The target is Leucine-rich repeat-containing protein 20, from Amniota.

Target sequence: MQRRMGEAVARVARRVNETVESQSDTLELNLEGNLLHCLPQELGSLLYLRTINLAHNKFQHFPEPLAAAPALESINLEGNEIAEVPTEALATMSSLRSLNLRANPVCPAVRLLVRPLVPFELLLSPEGNVPTA

Starting minibinder sequence: KTVRVKIENDPDGQLVVLLAMPLASGVYPEEMLKIEDLKEMLEILKKVDPEFYEFIKEYVEENGVDPEKTKVEVEIDEN

The two are predicted to dock like this:
Amino acid sequence: MQRRMGEAVARVARRVNETVESQSDTLELNLEGNLLHCLPQELGSLLYLRTINLAHNKFQHFPEPLAAAPALESINLEGNEIAEVPTEALATMSSLRSLNLRANPVCPAVRLLVRPLVPFELLLSPEGNVPTA
Amino acid sequence: KTVRVKIENDPDGQLVVLLAMPLASGVYPEEMLKIEDLKEMLEILKKVDPEFYEFIKEYVEENGVDPEKTKVEVEIDEN
Repeated sequence: MQRRMGEAVARVARRVNETVESQSDTLELNLEGNLLHCLPQELGSLLYLRTINLAHNKFQHFPEPLAAAPALESINLEGNEIAEVPTEALATMSSLRSLNLRANPVCPAVRLLVRPLVPFELLLSPEGNVPTA
Repeated sequence: KTVRVKIENDPDGQLVVLLAMPLASGVYPEEMLKIEDLKEMLEILKKVDPEFYEFIKEYVEENGVDPEKTKVEVEIDEN
């Protein structure tokens, strides 16, 4: 199942890349409100993905495939269930300009520790409930 | 263009991702944007992307999904 799913995603991603490239365009994906808890790894093969909206899904961890998307500039993960800021993955994302983690159970104190480490806009809920691990 | 996709009985959200990518990029024809269930999606896919159609057909059969009872919502955000 997973292997066939990965092959399907890779095939579709290749067609998408060819089409977007032929149109000299960029790709924006809006997957808001879909009960998503993971992304296929091959999504990182989308060469022209600039913006992805994953707000109001069920992610409990930063979706690691996004770290492989070379042109990704904006990620909206508002209203998910992510408790940790993925500093190691974020450090590799040189195109990233904005990460929205508002309404996630990220401790505001973590914001203070992480903000100096990232050169992009990081949005966190300043007064949200903080889950204890 | 920005396309929001929701599919019933897609617990991992994998079909949602697989459809949103080609829809947002303009790979599929505009009638695909107006579908209301998985059956309609499959009918169009059979014509325009037979390999993807076969994958989705196998996925549906393996997971016991009924295309006629599986609603698909596609919403377009135009600039």

All structures and changes in binding described here were predicted by a computational model, and none was measured.

## Step 1: S25→A and N63→Y

Mutating S25→A in the binder's first helix and N63→Y in its fourth gave a better predicted binder, which became the current lead. Alanine kept the serine's contact with target V16, while tyrosine settled against target M1, which the asparagine had only grazed. Binder M21 also gained contact with target V9 and A13. Both mutations put a less polar side chain beside a hydrophobic one, a plausible benefit, though their contributions could not be separated.

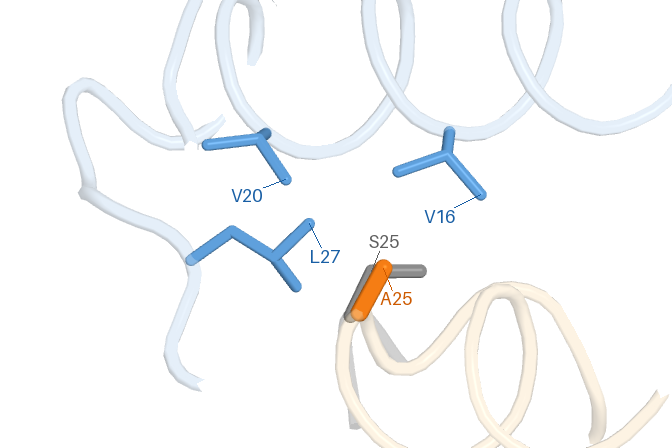
S25→A beside target V16, V20 and L27, with the old side chain in gray, the new one in orange and target residues in blue. Throughout, dashed lines are the polar contacts of just the one model drawn; the description keeps to bonds found in a majority of the models.

## Step 2: V5→Q, K6→L and F55→I

With V5→Q and K6→L in the first strand and F55→I in the fourth helix, the design was a poorer predicted binder than the current lead. Position 5 kept its backbone hydrogen bonds to target N30 and N34, but leucine at 6 lost the lysine's contact with target G33. F55 had spanned target M1, R4, M5 and A8, and the smaller isoleucine no longer reached M1. Either loss may have contributed.

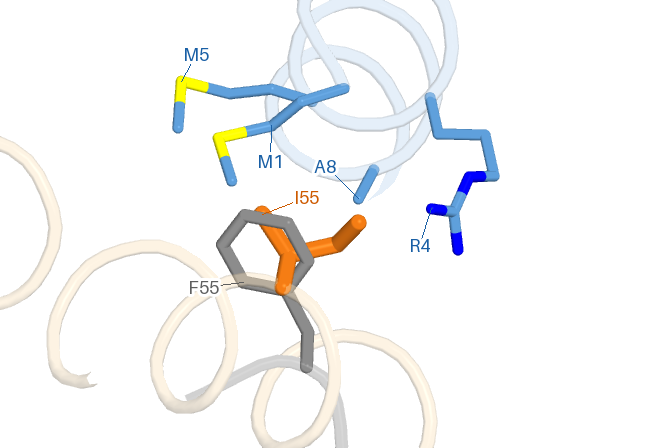
F55→I with target M1, R4, M5 and A8.

## Step 3: V5→I and G26→T

The pair V5→I and G26→T made a poorer predicted binder. The backbone bonds at position 5 survived, and threonine, in the loop after the first helix, formed a hydrogen bond to target Q23 where glycine had merely brushed T19. However, binder L18 lost contact with target A8, and binder M21 with V9 and A13. Glycine allows turns that threonine resists, so the helix may have been unseated, though the strand mutation could also have been responsible.

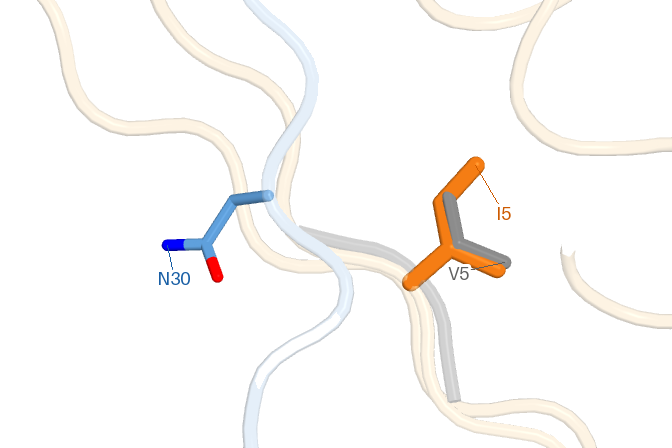
V5→I next to target N30.

## Step 4: Y28→F

Y28→F left the design about as good a predicted binder as the current lead, and was not kept. Both rings made only glancing contact with target R15 from this binder loop, so the hydroxyl apparently contributed little. Binder Q14 traded its hydrogen bond to the backbone of target C38 for contact with M5.

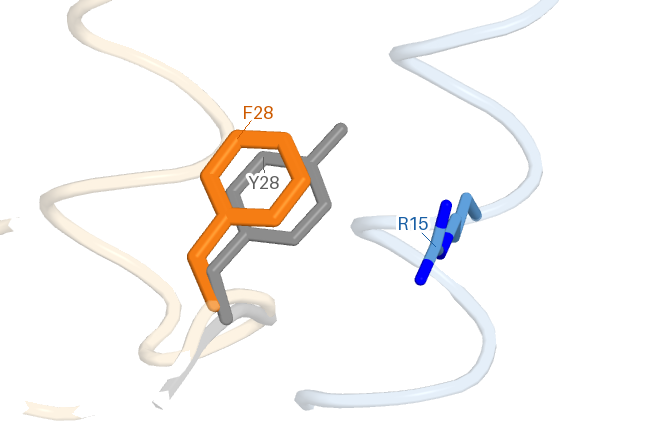
Y28→F near target R15.

## Step 5: V48→E

The V48→E variant, in the third helix, was neither a better nor a poorer predicted binder, so the current lead stood. A glutamate might have paired with target R15, but like the valine it stayed at the fringe of that residue and formed no salt bridge.

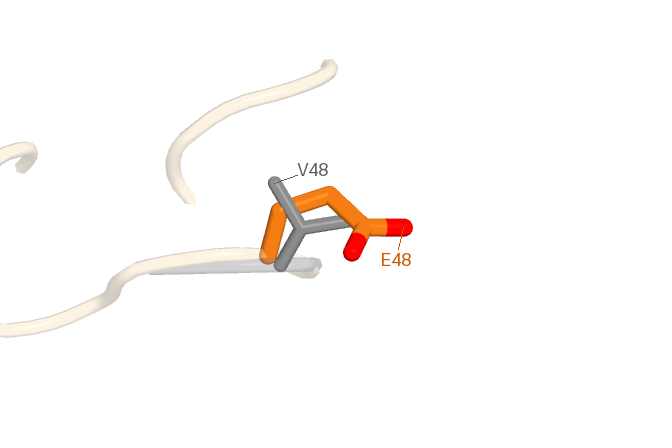
V48→E, with no target residue close enough to be drawn.

## Step 6: R4→I

R4→I, in the first strand, produced a far poorer predicted binder. The arginine had lain against target N30, and with isoleucine the model could not place the binder reliably, leaving no new contacts to interpret. A branched hydrocarbon may be ill suited to this polar stretch of the target, which includes E28, N30 and E32.

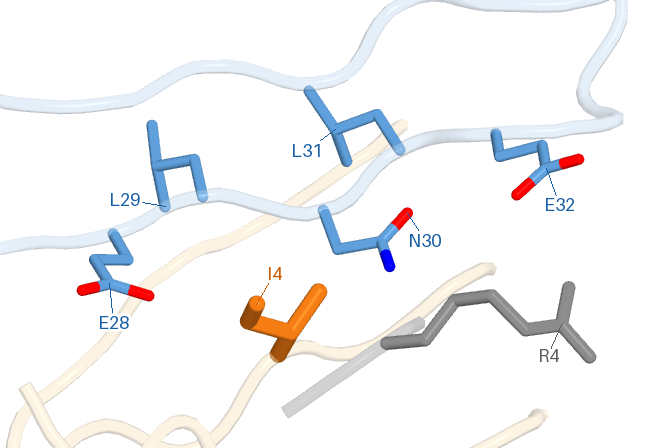
R4→I, with the variant laid onto the earlier design's pose, beside target E28, L29, N30, L31 and E32.

## Step 7: V5→G and E58→A

Combining V5→G with E58→A resulted in a poorer predicted binder. Glycine retained the backbone bonds to target N30 and N34, and the binder strand added others to E28 and N30, but binder K6 came away from target G33 and N34. In the fourth helix, alanine gave up the salt bridge from E58 to target R4. The missing charge pair and a more flexible strand were both plausible costs.

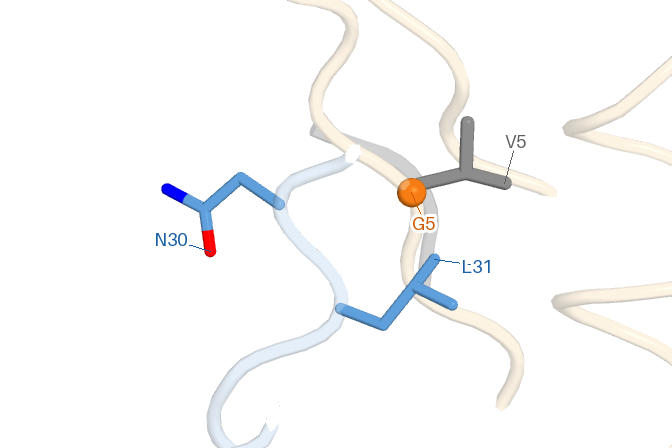
V5→G beside target N30 and L31.

## Step 8: P22→T and G26→Q

After P22→T and G26→Q, the design was a much poorer predicted binder, and it sat differently on the target. Proline, in the first helix, had rested on target V12, whereas threonine met L29. Position 26 went from skimming target T19 to skimming L27, and binder V16 and L18 lost their contacts with target L31 and A8. Proline and glycine both have unusual backbone preferences, so replacing them may have altered the shape that fitted this surface.

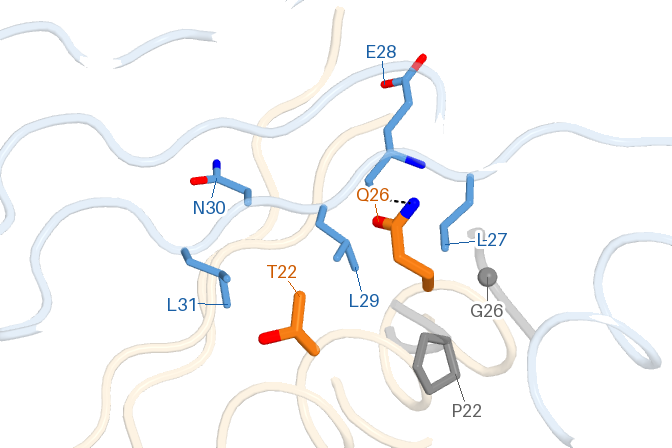
P22→T and G26→Q, with the old binder laid onto the new pose, beside target residues L27 through L31.

## Step 9: I7→M

I7→M, in the first strand, yielded a better predicted binder and was carried forward as the current lead. The contacts did not explain the gain. Methionine made the same backbone hydrogen bond to target N34 as isoleucine, and the only other difference was that binder V16 lost contact with target L36.

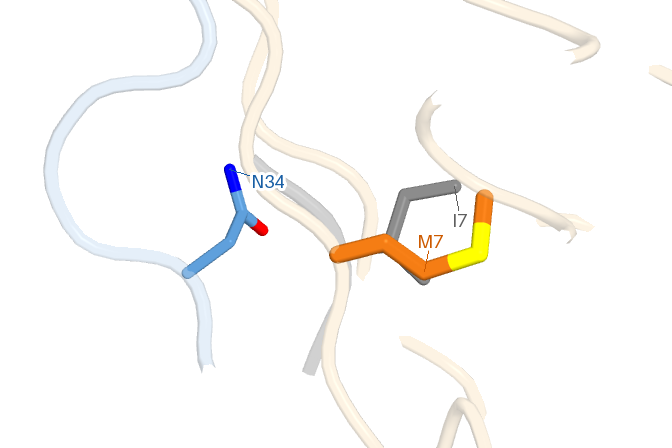
I7→M next to target N34.

## Step 10: V27→D

With V27→D, the design was an essentially unchanged predicted binder, and the valine stayed. From its loop it had touched target R15, V16 and T19, while aspartate held no lasting contact, even with the arginine. Binder K1 gained backbone hydrogen bonds to target D25, T26 and E28, which may have offset that loss and others nearby.

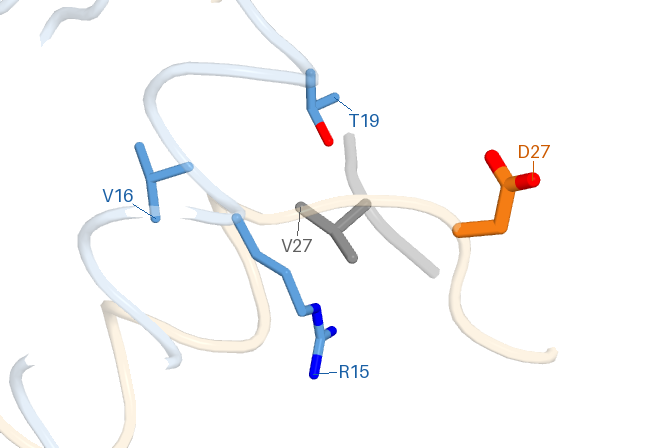
V27→D with target R15, V16 and T19.

## Step 11: R4→N, Q14→M and V27→A

Together, R4→N, Q14→M and V27→A made a poorer predicted binder. Asparagine added a hydrogen bond to target N30. In the first helix, methionine kept the glutamine's contact with target M5 and reached P40, but could not donate its hydrogen bond to the backbone of C38. Alanine at 27 fell short of target V16, and binder L18 lost target A8. With so much changing, no one mutation could be blamed.

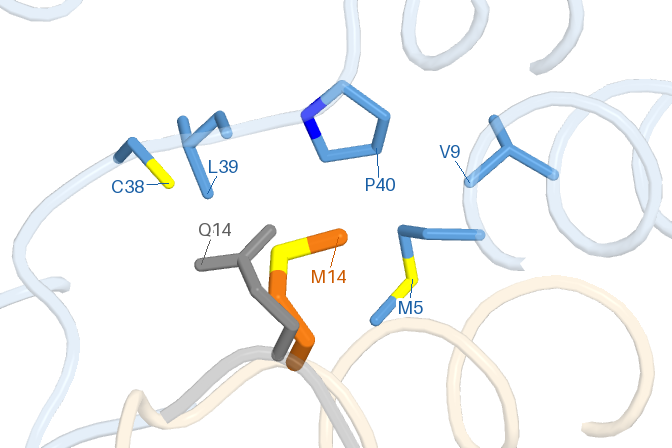
Q14→M among target M5, V9, C38, L39 and P40.

## Step 12: R4→N and Q14→M

R4→N and Q14→M, with V27 left in place, gave a poorer predicted binder than the current lead, so the previous loss had not depended on the alanine. Asparagine bonded to both the side chain and the backbone of target N30, and methionine lay against target M5, C38 and P40. Binder L18, however, lost target A8 and V12, suggesting that the new contacts came at the expense of the helix's fit.

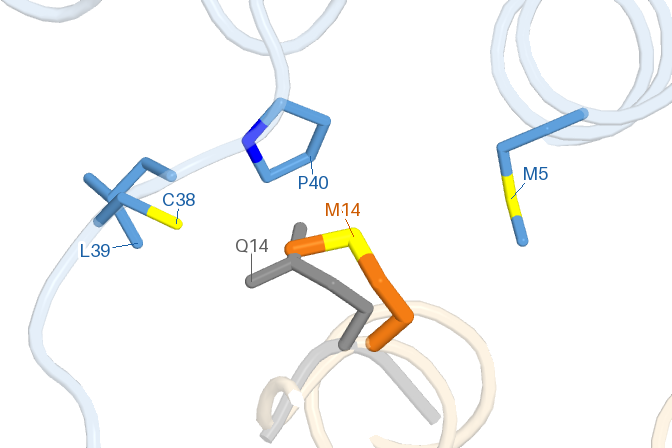
Q14→M beside target M5, C38, L39 and P40.

## Step 13: V17→W, E51→R and F52→I

The mutations V17→W, E51→R and F52→I produced a better predicted binder, and all were carried into the current lead. V17, in the first helix, had touched only target L36 and P40. Tryptophan kept these and extended to target L31, L39, L43, I52 and L54, filling a hydrophobic pocket. In the fourth helix, isoleucine retained the contact with target V12 and added A8, while arginine replaced a salt bridge to target R11 with a close approach of like charges.

Burial of the tryptophan was the likeliest source of the gain, although it was never tested alone. The arginine may simply have been tolerated.

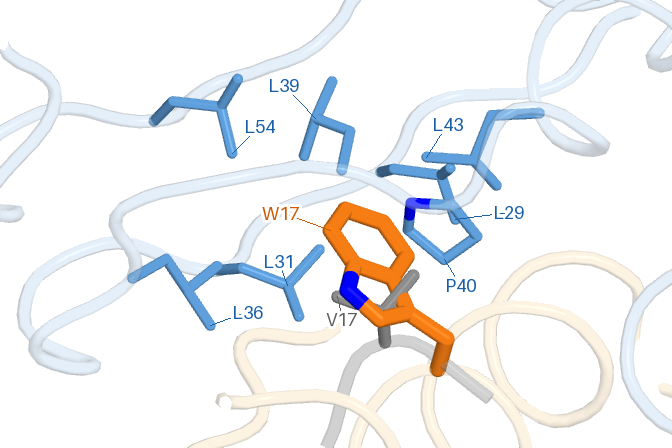
V17→W among target L29, L31, L36, L39, P40, L43 and L54.

## Step 14: L18→F and E62→Y

L18→F with E62→Y made a predicted binder on a par with the current lead, and neither was adopted. Phenylalanine covered the same target residues as leucine (M5, A8, V9 and V12), and tyrosine met target M1 as the glutamate had. The rings found no new partners, and binder W17 lost touch with target I52 and L54, so the extra bulk appeared to offer no net benefit.

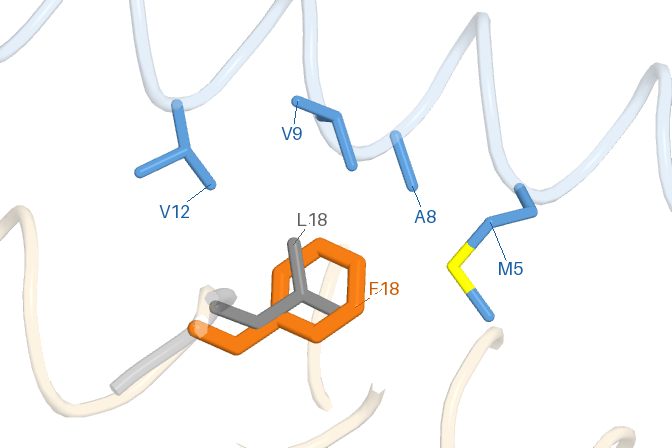
L18→F against target M5, A8, V9 and V12.

## Step 15: R4→N

On its own, R4→N gave a comparable predicted binder, and the current lead kept its arginine. Asparagine again hydrogen-bonded to the side chain and backbone of target N30. Since it was tolerated where isoleucine was not, this position seemed to need polarity more than positive charge. The result also pointed to Q14→M as the liability in steps 11 and 12, though only tentatively, because the lead had changed since then.

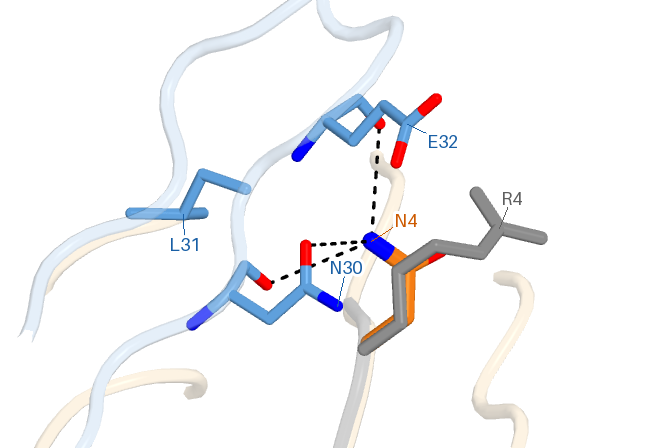
R4→N with target N30, L31 and E32.

## Step 16: D49→E

The D49→E design was no better or poorer a predicted binder, and was set aside. From the loop before the fourth helix, aspartate had formed salt bridges with target R11 and R15, whereas the longer glutamate held only R15. The bridge to R11 therefore looked dispensable, at least while the position remained acidic.

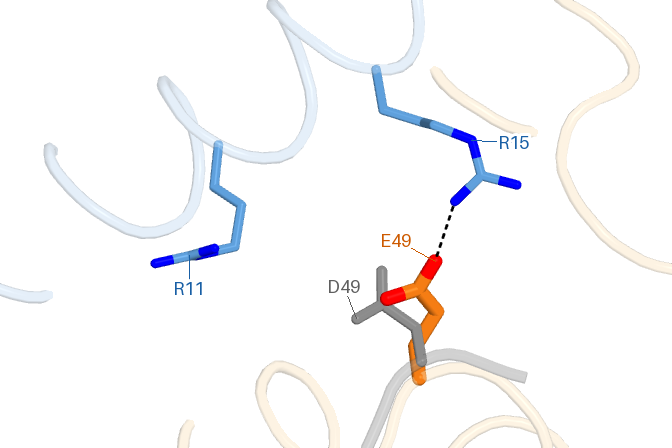
D49→E with target R11 and R15.

## Step 17: P22→D, F55→Y and Y63→F

Introducing P22→D, F55→Y and Y63→F left a far poorer predicted binder. Aspartate exchanged the proline's contact with target V12 for a salt bridge to R15. Tyrosine at 55 hydrogen-bonded to target E7 and still touched A8, but left M1, R4 and M5, while phenylalanine at 63 no longer held M1. Binder K1 also acquired backbone bonds to target D25 and L27. The new polar contacts apparently could not make up for the lost hydrophobic packing, though the cost could not be divided among the mutations.

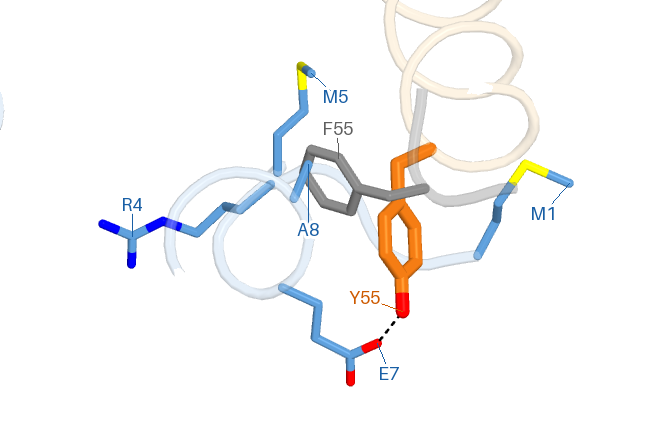
F55→Y with target M1, R4, M5, E7 and A8.

## Step 18: A25→L

A25→L, in the first helix, gave a much poorer predicted binder. Alanine had touched only target V16, and leucine reached V20 and L27 as well, so the contacts alone did not account for the result. Since serine and alanine had both fitted here, the simplest inference was that leucine crowded a spot where the helix ran close to the target.

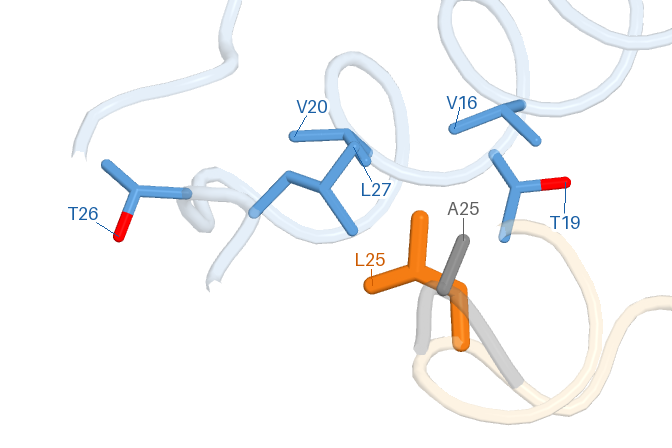
A25→L among target V16, T19, V20, T26 and L27.

## The final design

The best design was the one from step 13, carrying I7→M, V17→W, S25→A, E51→R, F52→I and N63→Y. It was a far better predicted binder than the starting design, with a confidently modelled interface.

Final sequence: KTVRVKMENDPDGQLVWLLAMPLAAGVYPEEMLKIEDLKEMLEILKKVDPRIYEFIKEYVEEYGVDPEKTKVEVEIDEN

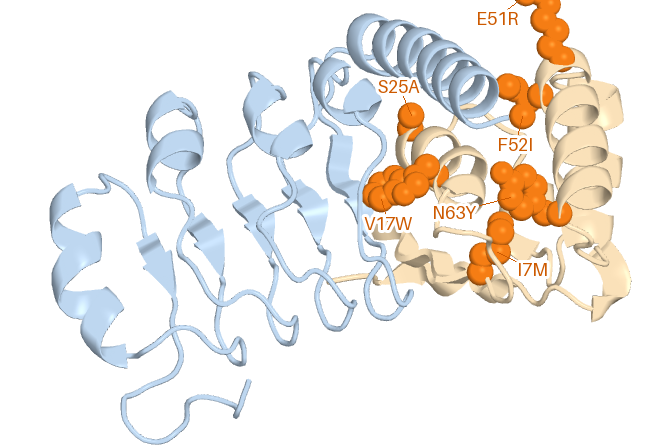
The whole final complex, with the target in pale blue, the binder in pale orange and the side chains that differ from the start as orange spheres.

## What this target wants

The predictions favor a binder whose first helix presents a fitted hydrophobic face. That means a large aromatic at 17 for the pocket around target L31, L39 and L43, leucine or phenylalanine at 18 against target M5 to V12, methionine at 21 reaching target L29, L43 and L46, and a small residue at 25 opposite target V16. They also favor keeping Q14, P22 and G26, although these were only changed in combination.

Along the binder's first strand, the modelled interface relies on backbone hydrogen bonds from positions 5 and 7 to target N30 and N34, with a polar residue at 4 and methionine preferred over isoleucine at 7. On the fourth helix, the favored design covers the target's N-terminal helix with I52, F55, Y59 and Y63. Acidic residues at 49 and 58 pair with the target's arginines, though not every salt bridge seems necessary.

The clearest things to avoid, by these predictions, are leucine at 25 and isoleucine at 4, followed by combinations that trade hydrophobic packing for new polar contacts. The mutations tried at 27, 28 and 48, toward the rim of the interface, made little predicted difference on their own.